A helical minibinder against a bacterial Crp/Fnr family regulator

The starting design was an 85-residue, three-helix minibinder that lay with its long first helix across a bacterial Crp/Fnr family transcriptional regulator. Every structure and outcome here was computed, and none was measured.

Target sequence: MFQIATYENYPDGTVIFTEGSHGDWIYVVDEGSVEIFRTVNGKEIVVALMKEGEIFGEVAYITKGERTASARTVGDTVVGIIDRNFFDQEYNQLSDNFRMVLKTMASRLRAATDSLVKYQAGGDS

Starting binder sequence: MSDEEEEAEALLEEIEILREFLQDFFEFYFEYKREKEENGEDEEDLDEEKEELLQELMDEVAEKYPGDPEIVEEFEELIEELFKS

A model of the two together, with the target as the first chain:
């Protein structure tokens, strides 16, 4: 389905990218798992767990912004890095309306993540 | 279950649904486009089928989010913009 530029093998606990950084590569989990997390006041809050076959890192690509969360491997993990030229070509063939839908959904995802992190960082559980 | 745990679970579920929409959209669109290229259909039919498929995806997300009026309103606006174009 997706054209993969390269595969990377990572041991458990490897940070692939950090919130606030300026990368916009998109990854797919080939084997293992990747957790998506935010850090607020020194507390790490897991907001998603990406399983085999799932993509991550797409929010920064869609929004043309910085990473909205950090990604870290859970267990020994293999990720595919999606070929940038392939993905740019396909994404640019979408209509303006389709791209606006994707941007809206990515913005909603960021807003929901911000709400969860605010709630858990301030809550006592 | 505490109220705080219920709120966090609801937000995690919303995050998962939004991620699934993005993943399904990319997988569905790229698979759809590959199928059309193999079958040799022209671009005019492809554009109409893209709009129908987008509507189906929007309906699925709206069905999964019936209790969130902000998300439903946002989907309605997107649908209206699609039909304007």
């Amino acid at each position: 389905m997706f054209q993969i530029a390269t595969y990377e093998n990572y041991p458990d606990g490897t940070v692939i990218f950090t919130e606030g950084s300026h990368g916009d590569w998109i990854y797919v989990v080939d084997e293992g798992s990747v957790e998506i997390f935010r850090t607020v006041n020194g507390k790490e809050i897991v907001v998603a767990l990406m399983k085999e076959g799932e993509i991550f890192g797409e929010v920064a690509y869609i929004t043309k912004g910085e990473r909205t969360a950090s990604a870290r491997t859970v267990g020994d993990t293999v990720v595919g890095i999606i070929d940038r030229n392939f993905f740019d070509q396909e994404y640019n063939q979408l209509s303006d309306n389709f791209r606006m839908v994707l941007k809206t959904m990515a913005s909603r995802l960021r807003a929901a993540t911000d709400s969860l992190v605010k709630y858990q960082a301030g809550g006592d559980s | 279950m505490s109220d705080e745990e219920e709120e966090a679970e609801a937000l995690l579920e919303e995050i998962e649904i939004l991620r699934e929409f993005l993943q399904d959209f990319f997988e569905f669109y790229f698979e759809y486009k590959r199928e059309k290229e193999e079958n040799g259909e022209d671009e005019e039919d492809l554009d109409e089928e893209k709009e129908e498929l987008l509507q189906e995806l929007m309906d699925e997300v709206a069905e999964k989010y019936p209790g969130d009026p902000e998300i439903v309103e946002e989907f309605e606006e997107l649908i209206e913009e699609l039909f304007k174009s």

Binder L11, I15, L18 and F21 followed the target helix that carries V101, M105, L109 and L116. Further along, binder F25, F26 and F30 met a hydrophobic patch including target F2, F87 and L102. The second helix reached target F98, and the third ran beside target N97 to R108. Each step changed the parent sequence, meaning the best design up to that point.

The first step made E7R and L18F. Binder E7 had rested against target Y119, and binder L18 against target M105, R108 and L109. Set against the parent sequence, the variant was indistinguishable in predicted binding and was not kept. Both new side chains had the same neighbours as the old, suggesting room for a charge reversal and an aromatic ring.

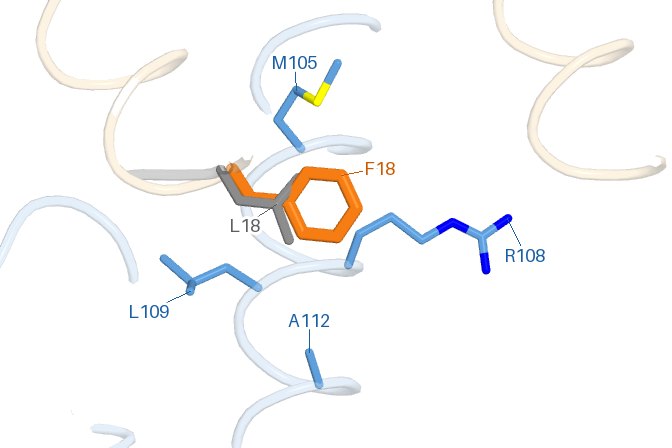
L18F beside target M105, R108, L109 and A112, with the old side chain gray, the new one orange and target residues blue. In every panel, a dashed line is a polar contact in that particular model; the text goes by what most predictions agree on, which may be fewer bonds.

Next came L22W and E31M. Binder L22 had leaned on target E58, while binder E31 only grazed target M1. The prediction put this pair behind the parent sequence. No reliable pose emerged, so there were no new contacts to read. Tryptophan may have been too bulky for the middle of the interface, though it was not tested alone.

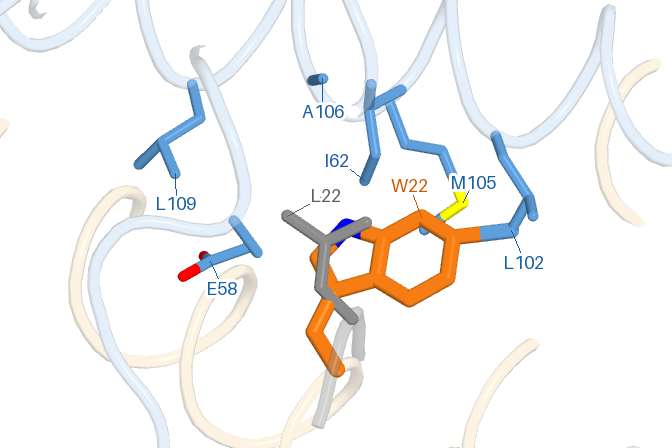
L22W with target E58, I62, L102, M105, A106 and L109.

K33E and L54V changed a binder lysine that paired with target E90 and hydrogen-bonded to target Q93, and a binder leucine that touched target F98. Predicted binding held, and the parent sequence stayed. Neither new residue kept a stable contact, so the salt bridge and the leucine's packing apparently contributed little here.

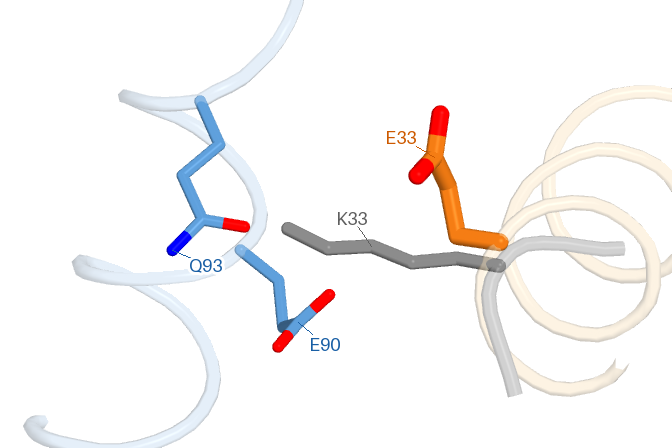
K33E with target E90 and Q93.

E7V was then tried alone, replacing the binder glutamate beside target Y119. In its presence, modelled binding appeared unaffected, and the change was dropped. Valine met the same tyrosine, which seemed to need no particular charge opposite it.

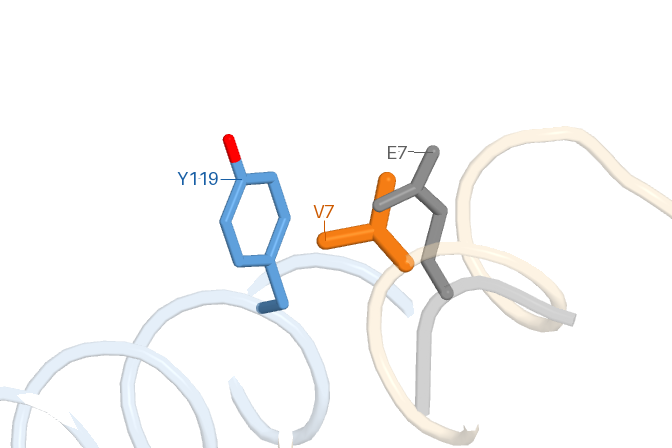
E7V with target Y119.

L22M and K33T returned to the binder leucine against target E58 and the binder lysine linked to target E90 and Q93. Compared with the parent sequence, the variant showed about the same predicted binding and was set aside. The methionine added contacts with target M105 and A106, while the threonine lost the salt bridge and only brushed target Q93. The flexible methionine evidently fitted, although a gain and a loss could have cancelled.

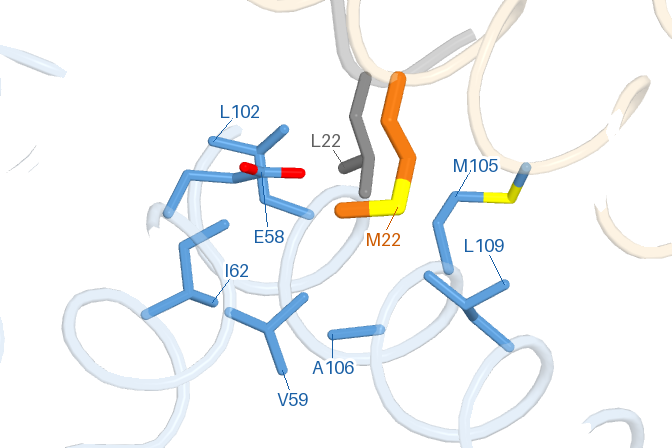
L22M with target E58, V59, I62, L102, M105, A106 and L109.

The following step made L18Y and K33R, at the binder leucine against target M105, R108 and L109 and the binder lysine paired with target E90. The pair was predicted to come out ahead and became the parent sequence. Both residues kept their predecessors' partners, and binder L22 now reached target A106. Tyrosine can lie along an arginine with its hydroxyl in water, and arginine suits a carboxylate. Neither could be credited alone, since earlier variants with a ring at binder position 18 or no positive charge at 33 had been neutral.

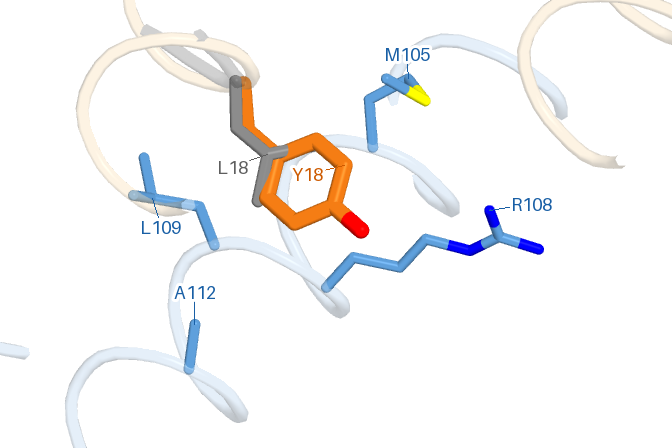
L18Y with target M105, R108, L109 and A112.

F21H replaced a binder ring that sat against target M105. Predicted binding worsened sharply, and the change was rejected. The model could no longer place the binder with confidence. A smaller, more polar ring was probably a poor cover for this hydrophobic stretch of the target helix.

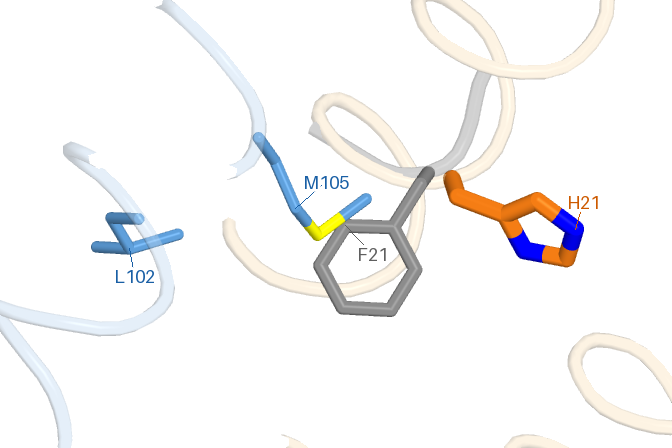
F21H with target L102 and M105.

R34I and E51D altered a binder arginine that skimmed target M1 and a binder glutamate against target F98. Computed binding appeared unchanged, and neither was retained. The isoleucine settled against target M1 and the shorter aspartate nearly let go of target F98, perhaps a trade of minor edge contacts.

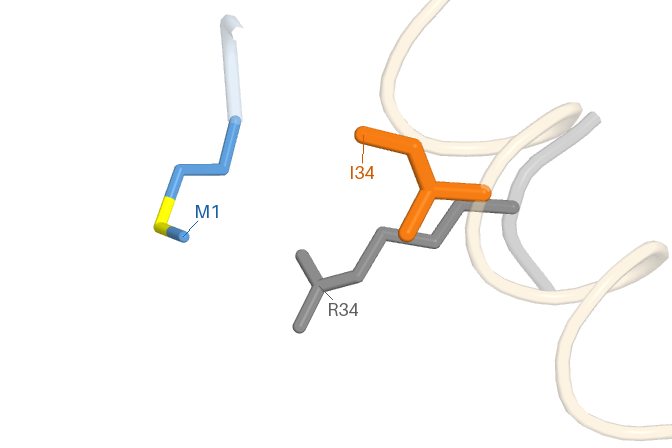
R34I with target M1.

F75M changed a third-helix residue of the binder that had touched target M105 at the start but had no consistent contact in the current parent sequence. The variant's predicted binding was far superior, and it was carried forward. The methionine lay against target M105, while binder L22 gained target L102 and binder I79 gained target V101. A flexible chain probably fitted between the helices where the rigid ring could not, letting its neighbours settle too.

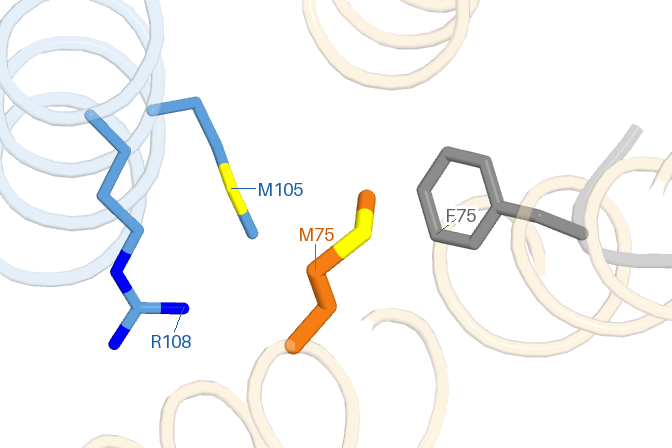
F75M with target M105 and R108, the old binder laid onto the new pose.

F26L and L78A came next. Binder F26 had been nested among target F2, I55, E58, I62, F87, Y91 and L102, and binder L78 had touched target T104 and M105. The prediction placed the pair far behind the parent sequence. The new leucine retained only target I55, E58 and F87, and the alanine just reached target V101. An underfilled pocket at binder position 26 was the likelier cause, though the changes were not separated.

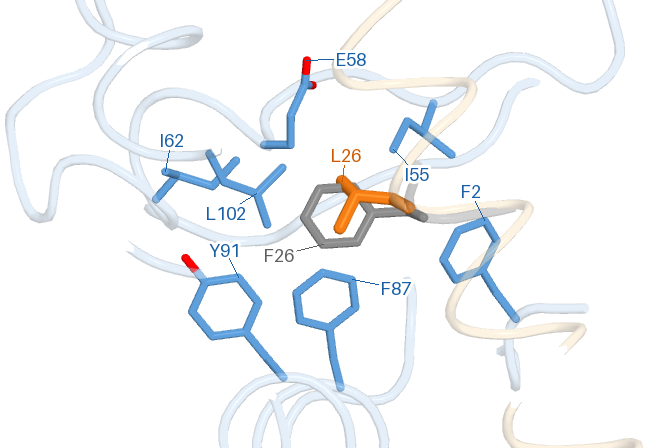
F26L with target F2, I55, E58, I62, F87, Y91 and L102.

E74A removed a binder glutamate that was only lightly touching target R108. Predicted binding fell steeply, and the glutamate stayed. The alanine turned up against target V101, while binder L22, F26 and Y29 lost contacts with target L102, Y91 and E90, respectively. The old contact hardly explained so large an effect, but the acid may have helped position the third helix near the arginine.

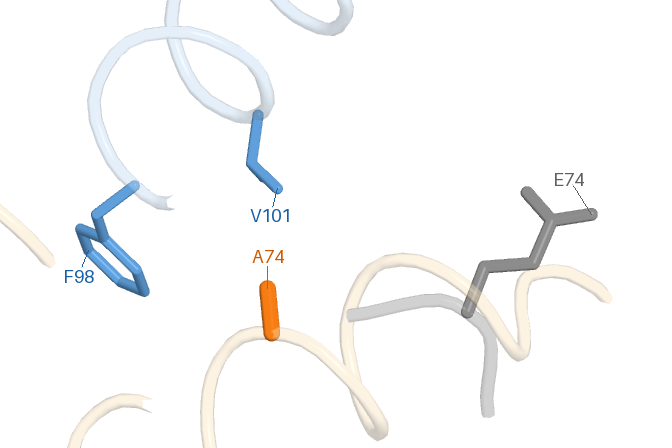
E74A with target F98 and V101, the old binder laid onto the new pose.

R19I and E43R changed a binder arginine that spanned target A48, M50 and L109, and a binder loop glutamate at the fringe of target Q93. With both present, modelled binding appeared diminished, and they were discarded. The loop contact stayed marginal, but the isoleucine kept only target L109, and binder L22 lost target L102, M105 and A106. Isoleucine was probably too short to reach the target's strands.

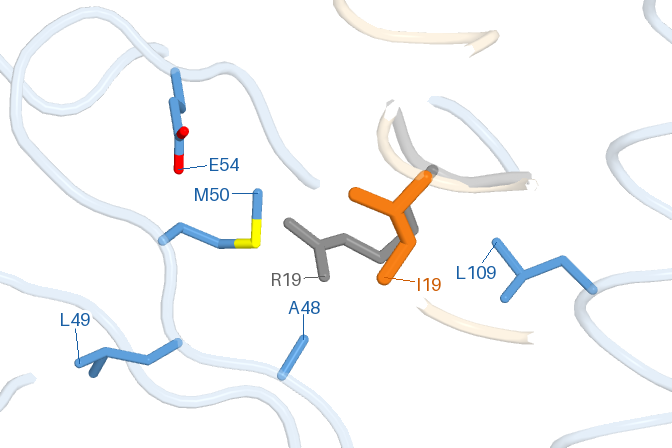
R19I with target A48, L49, M50, E54 and L109.

E7M and A8G involved the binder glutamate against target Y119 and the binder alanine that brushed target L116 and Q120. Beside the parent sequence, the variant was inferior in predicted binding. The methionine still met target Y119, and the glycine grazed only target L116. Since arginine and valine had been tolerated at binder position 7, suspicion fell on glycine, which tends to loosen a helix.

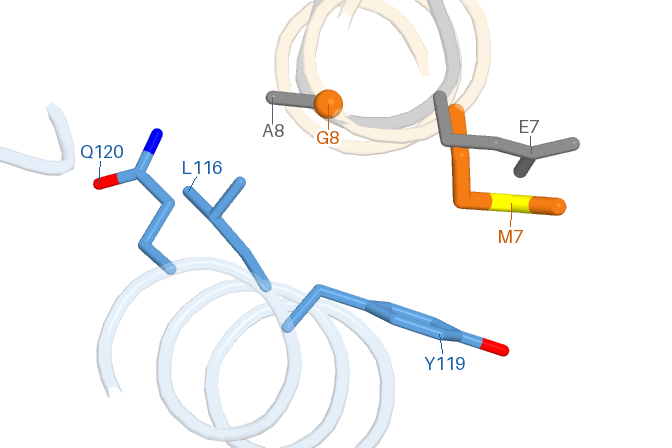
E7M and A8G with target L116, Y119 and Q120.

L82I and F83L followed. Binder L82 had touched target M100 and V101 and made a backbone hydrogen bond to target N97, while binder F83 lay against target N97 and F98. The pair was predicted to come out ahead and was adopted. The isoleucine contacted target N97, M100, V101 and T104, and the leucine added target V101. Binder D47 also reached target F98, and binder E74 formed a salt bridge with target R108. Together, the aliphatic side chains seemed to seat the third helix better.

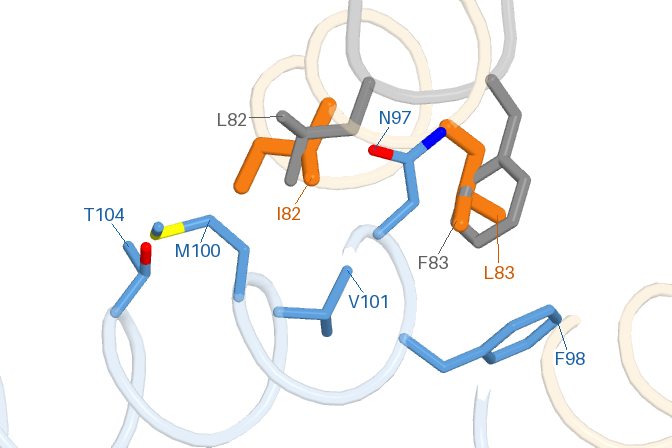
L82I and F83L with target N97, F98, M100, V101 and T104.

E27T and L78R replaced a binder glutamate against target F2 and a binder leucine now against target R108. Predicted binding worsened greatly, and the parent sequence stood. The threonine almost lost target F2, and the arginine lay on target T104 with its charge close to target R108. Repulsion was a plausible cause, although the lost packing may have contributed.

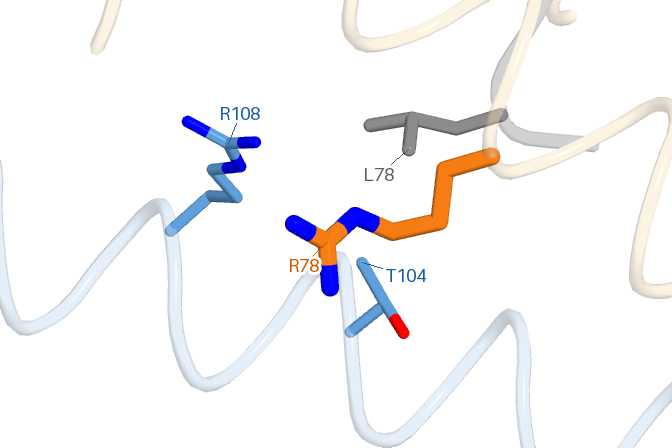
L78R with target T104 and R108.

K50Q changed the binder lysine that lay across target F98. In its presence, computed binding appeared weaker, and it was not kept. The glutamine touched target L94 and F98 and hydrogen-bonded to target S95 and the backbone of target Q93. However, binder L22, Q23 and F26 lost contacts with target L102, G53 and Y91, respectively. The new bonds may have come at the expense of the first helix's fit.

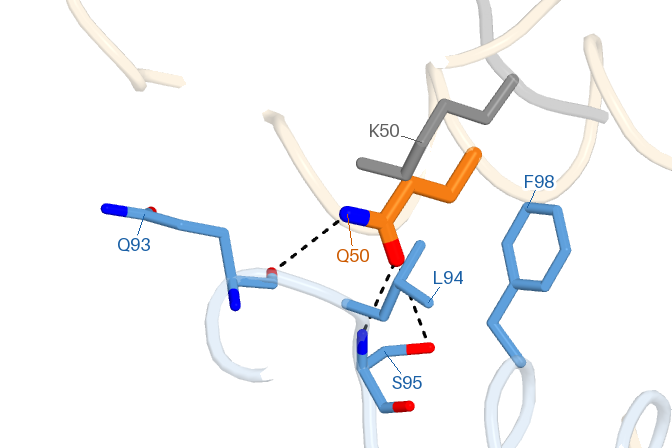
K50Q with target Q93, L94, S95 and F98.

K50M and L78A changed that same binder lysine on target F98 and the binder leucine on target R108. Against the parent sequence, the variant was superior in predicted binding, and both changes were retained. The methionine covered target L94 and F98, while the alanine scarcely reached target T104 and R108. Binder D47 gained a hydrogen bond to target S95, and binder E74 exchanged its salt bridge with target R108 for a backbone hydrogen bond. Methionine plausibly suited the hydrophobic patch, though its share was not isolated. Alanine's acceptance here also pointed to F26L as the cause of the earlier loss.

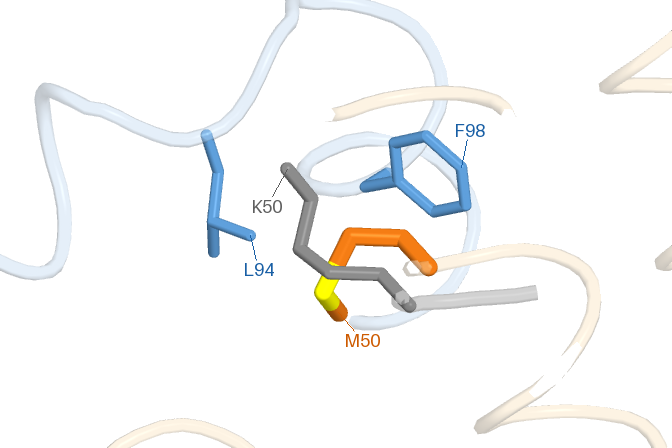
K50M with target L94 and F98.

Y29F and M50Q changed the binder tyrosine that touched target E90 and L94, hydrogen-bonding to the former's backbone, and the binder methionine over target L94 and F98. The prediction left this pair behind the parent sequence. Phenylalanine kept the packing but lost the hydrogen bond. Glutamine again bonded to target Q93 and S95, and binder L22 again lost target L102, this time with I62. The repeat implicated glutamine, though the missing hydroxyl may also have mattered.

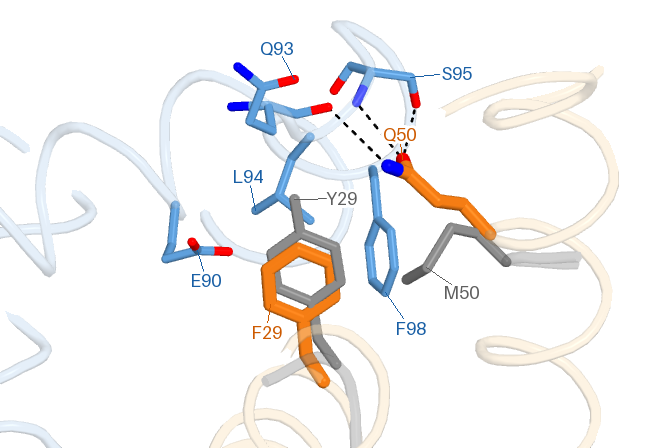
M50Q and Y29F with target E90, Q93, L94, S95 and F98.

The best design thus carried L18Y, K33R, K50M, F75M, L78A, L82I and F83L. Its predicted binding was far better than the starting design's, and its interface was modelled with confidence.

Final binder sequence: MSDEEEEAEALLEEIEIYREFLQDFFEFYFEYRREKEENGEDEEDLDEEMEELLQELMDEVAEKYPGDPEIVEEMEEAIEEILKS

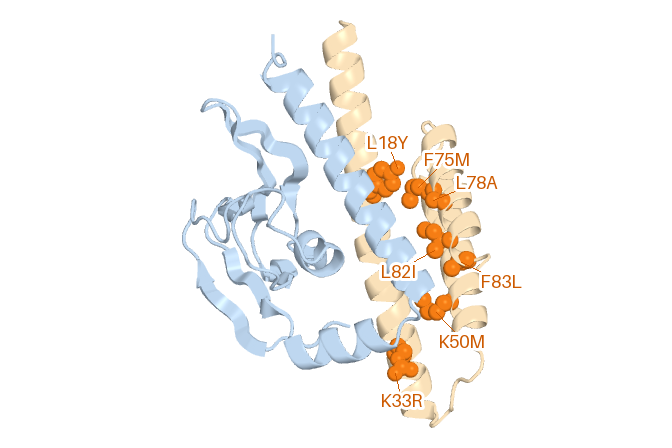
The whole final complex, with the target pale blue, the binder pale orange and side chains that differ from the start as orange spheres.

Overall, the predictions favored a continuous hydrophobic face along the target helix from F98 to L116. On the binder's first helix, that meant aliphatic L11, I15 and L22, phenylalanine at 21 against target M105, and phenylalanine at 26 in the pocket by target I62, F87 and L102, flanked by binder F25 and F30. Binder Y18 and R33 were favored as a pair, and a long side chain at 19 reached the target's strands. On the other helices, the predictions favored methionine at binder position 75 against target M105, an acid at 74 near target R108 and, in their tested pairings, methionine at 50 with alanine at 78 and isoleucine at 82 with leucine at 83. Binder position 7 was permissive. The clearest changes to avoid were histidine at binder position 21, alanine at 74 and glutamine at 50. On evidence from paired changes only, the predictions also disfavored tryptophan at binder position 22, a smaller residue at 19 or 26, glycine at 8 and a positive charge beside target R108.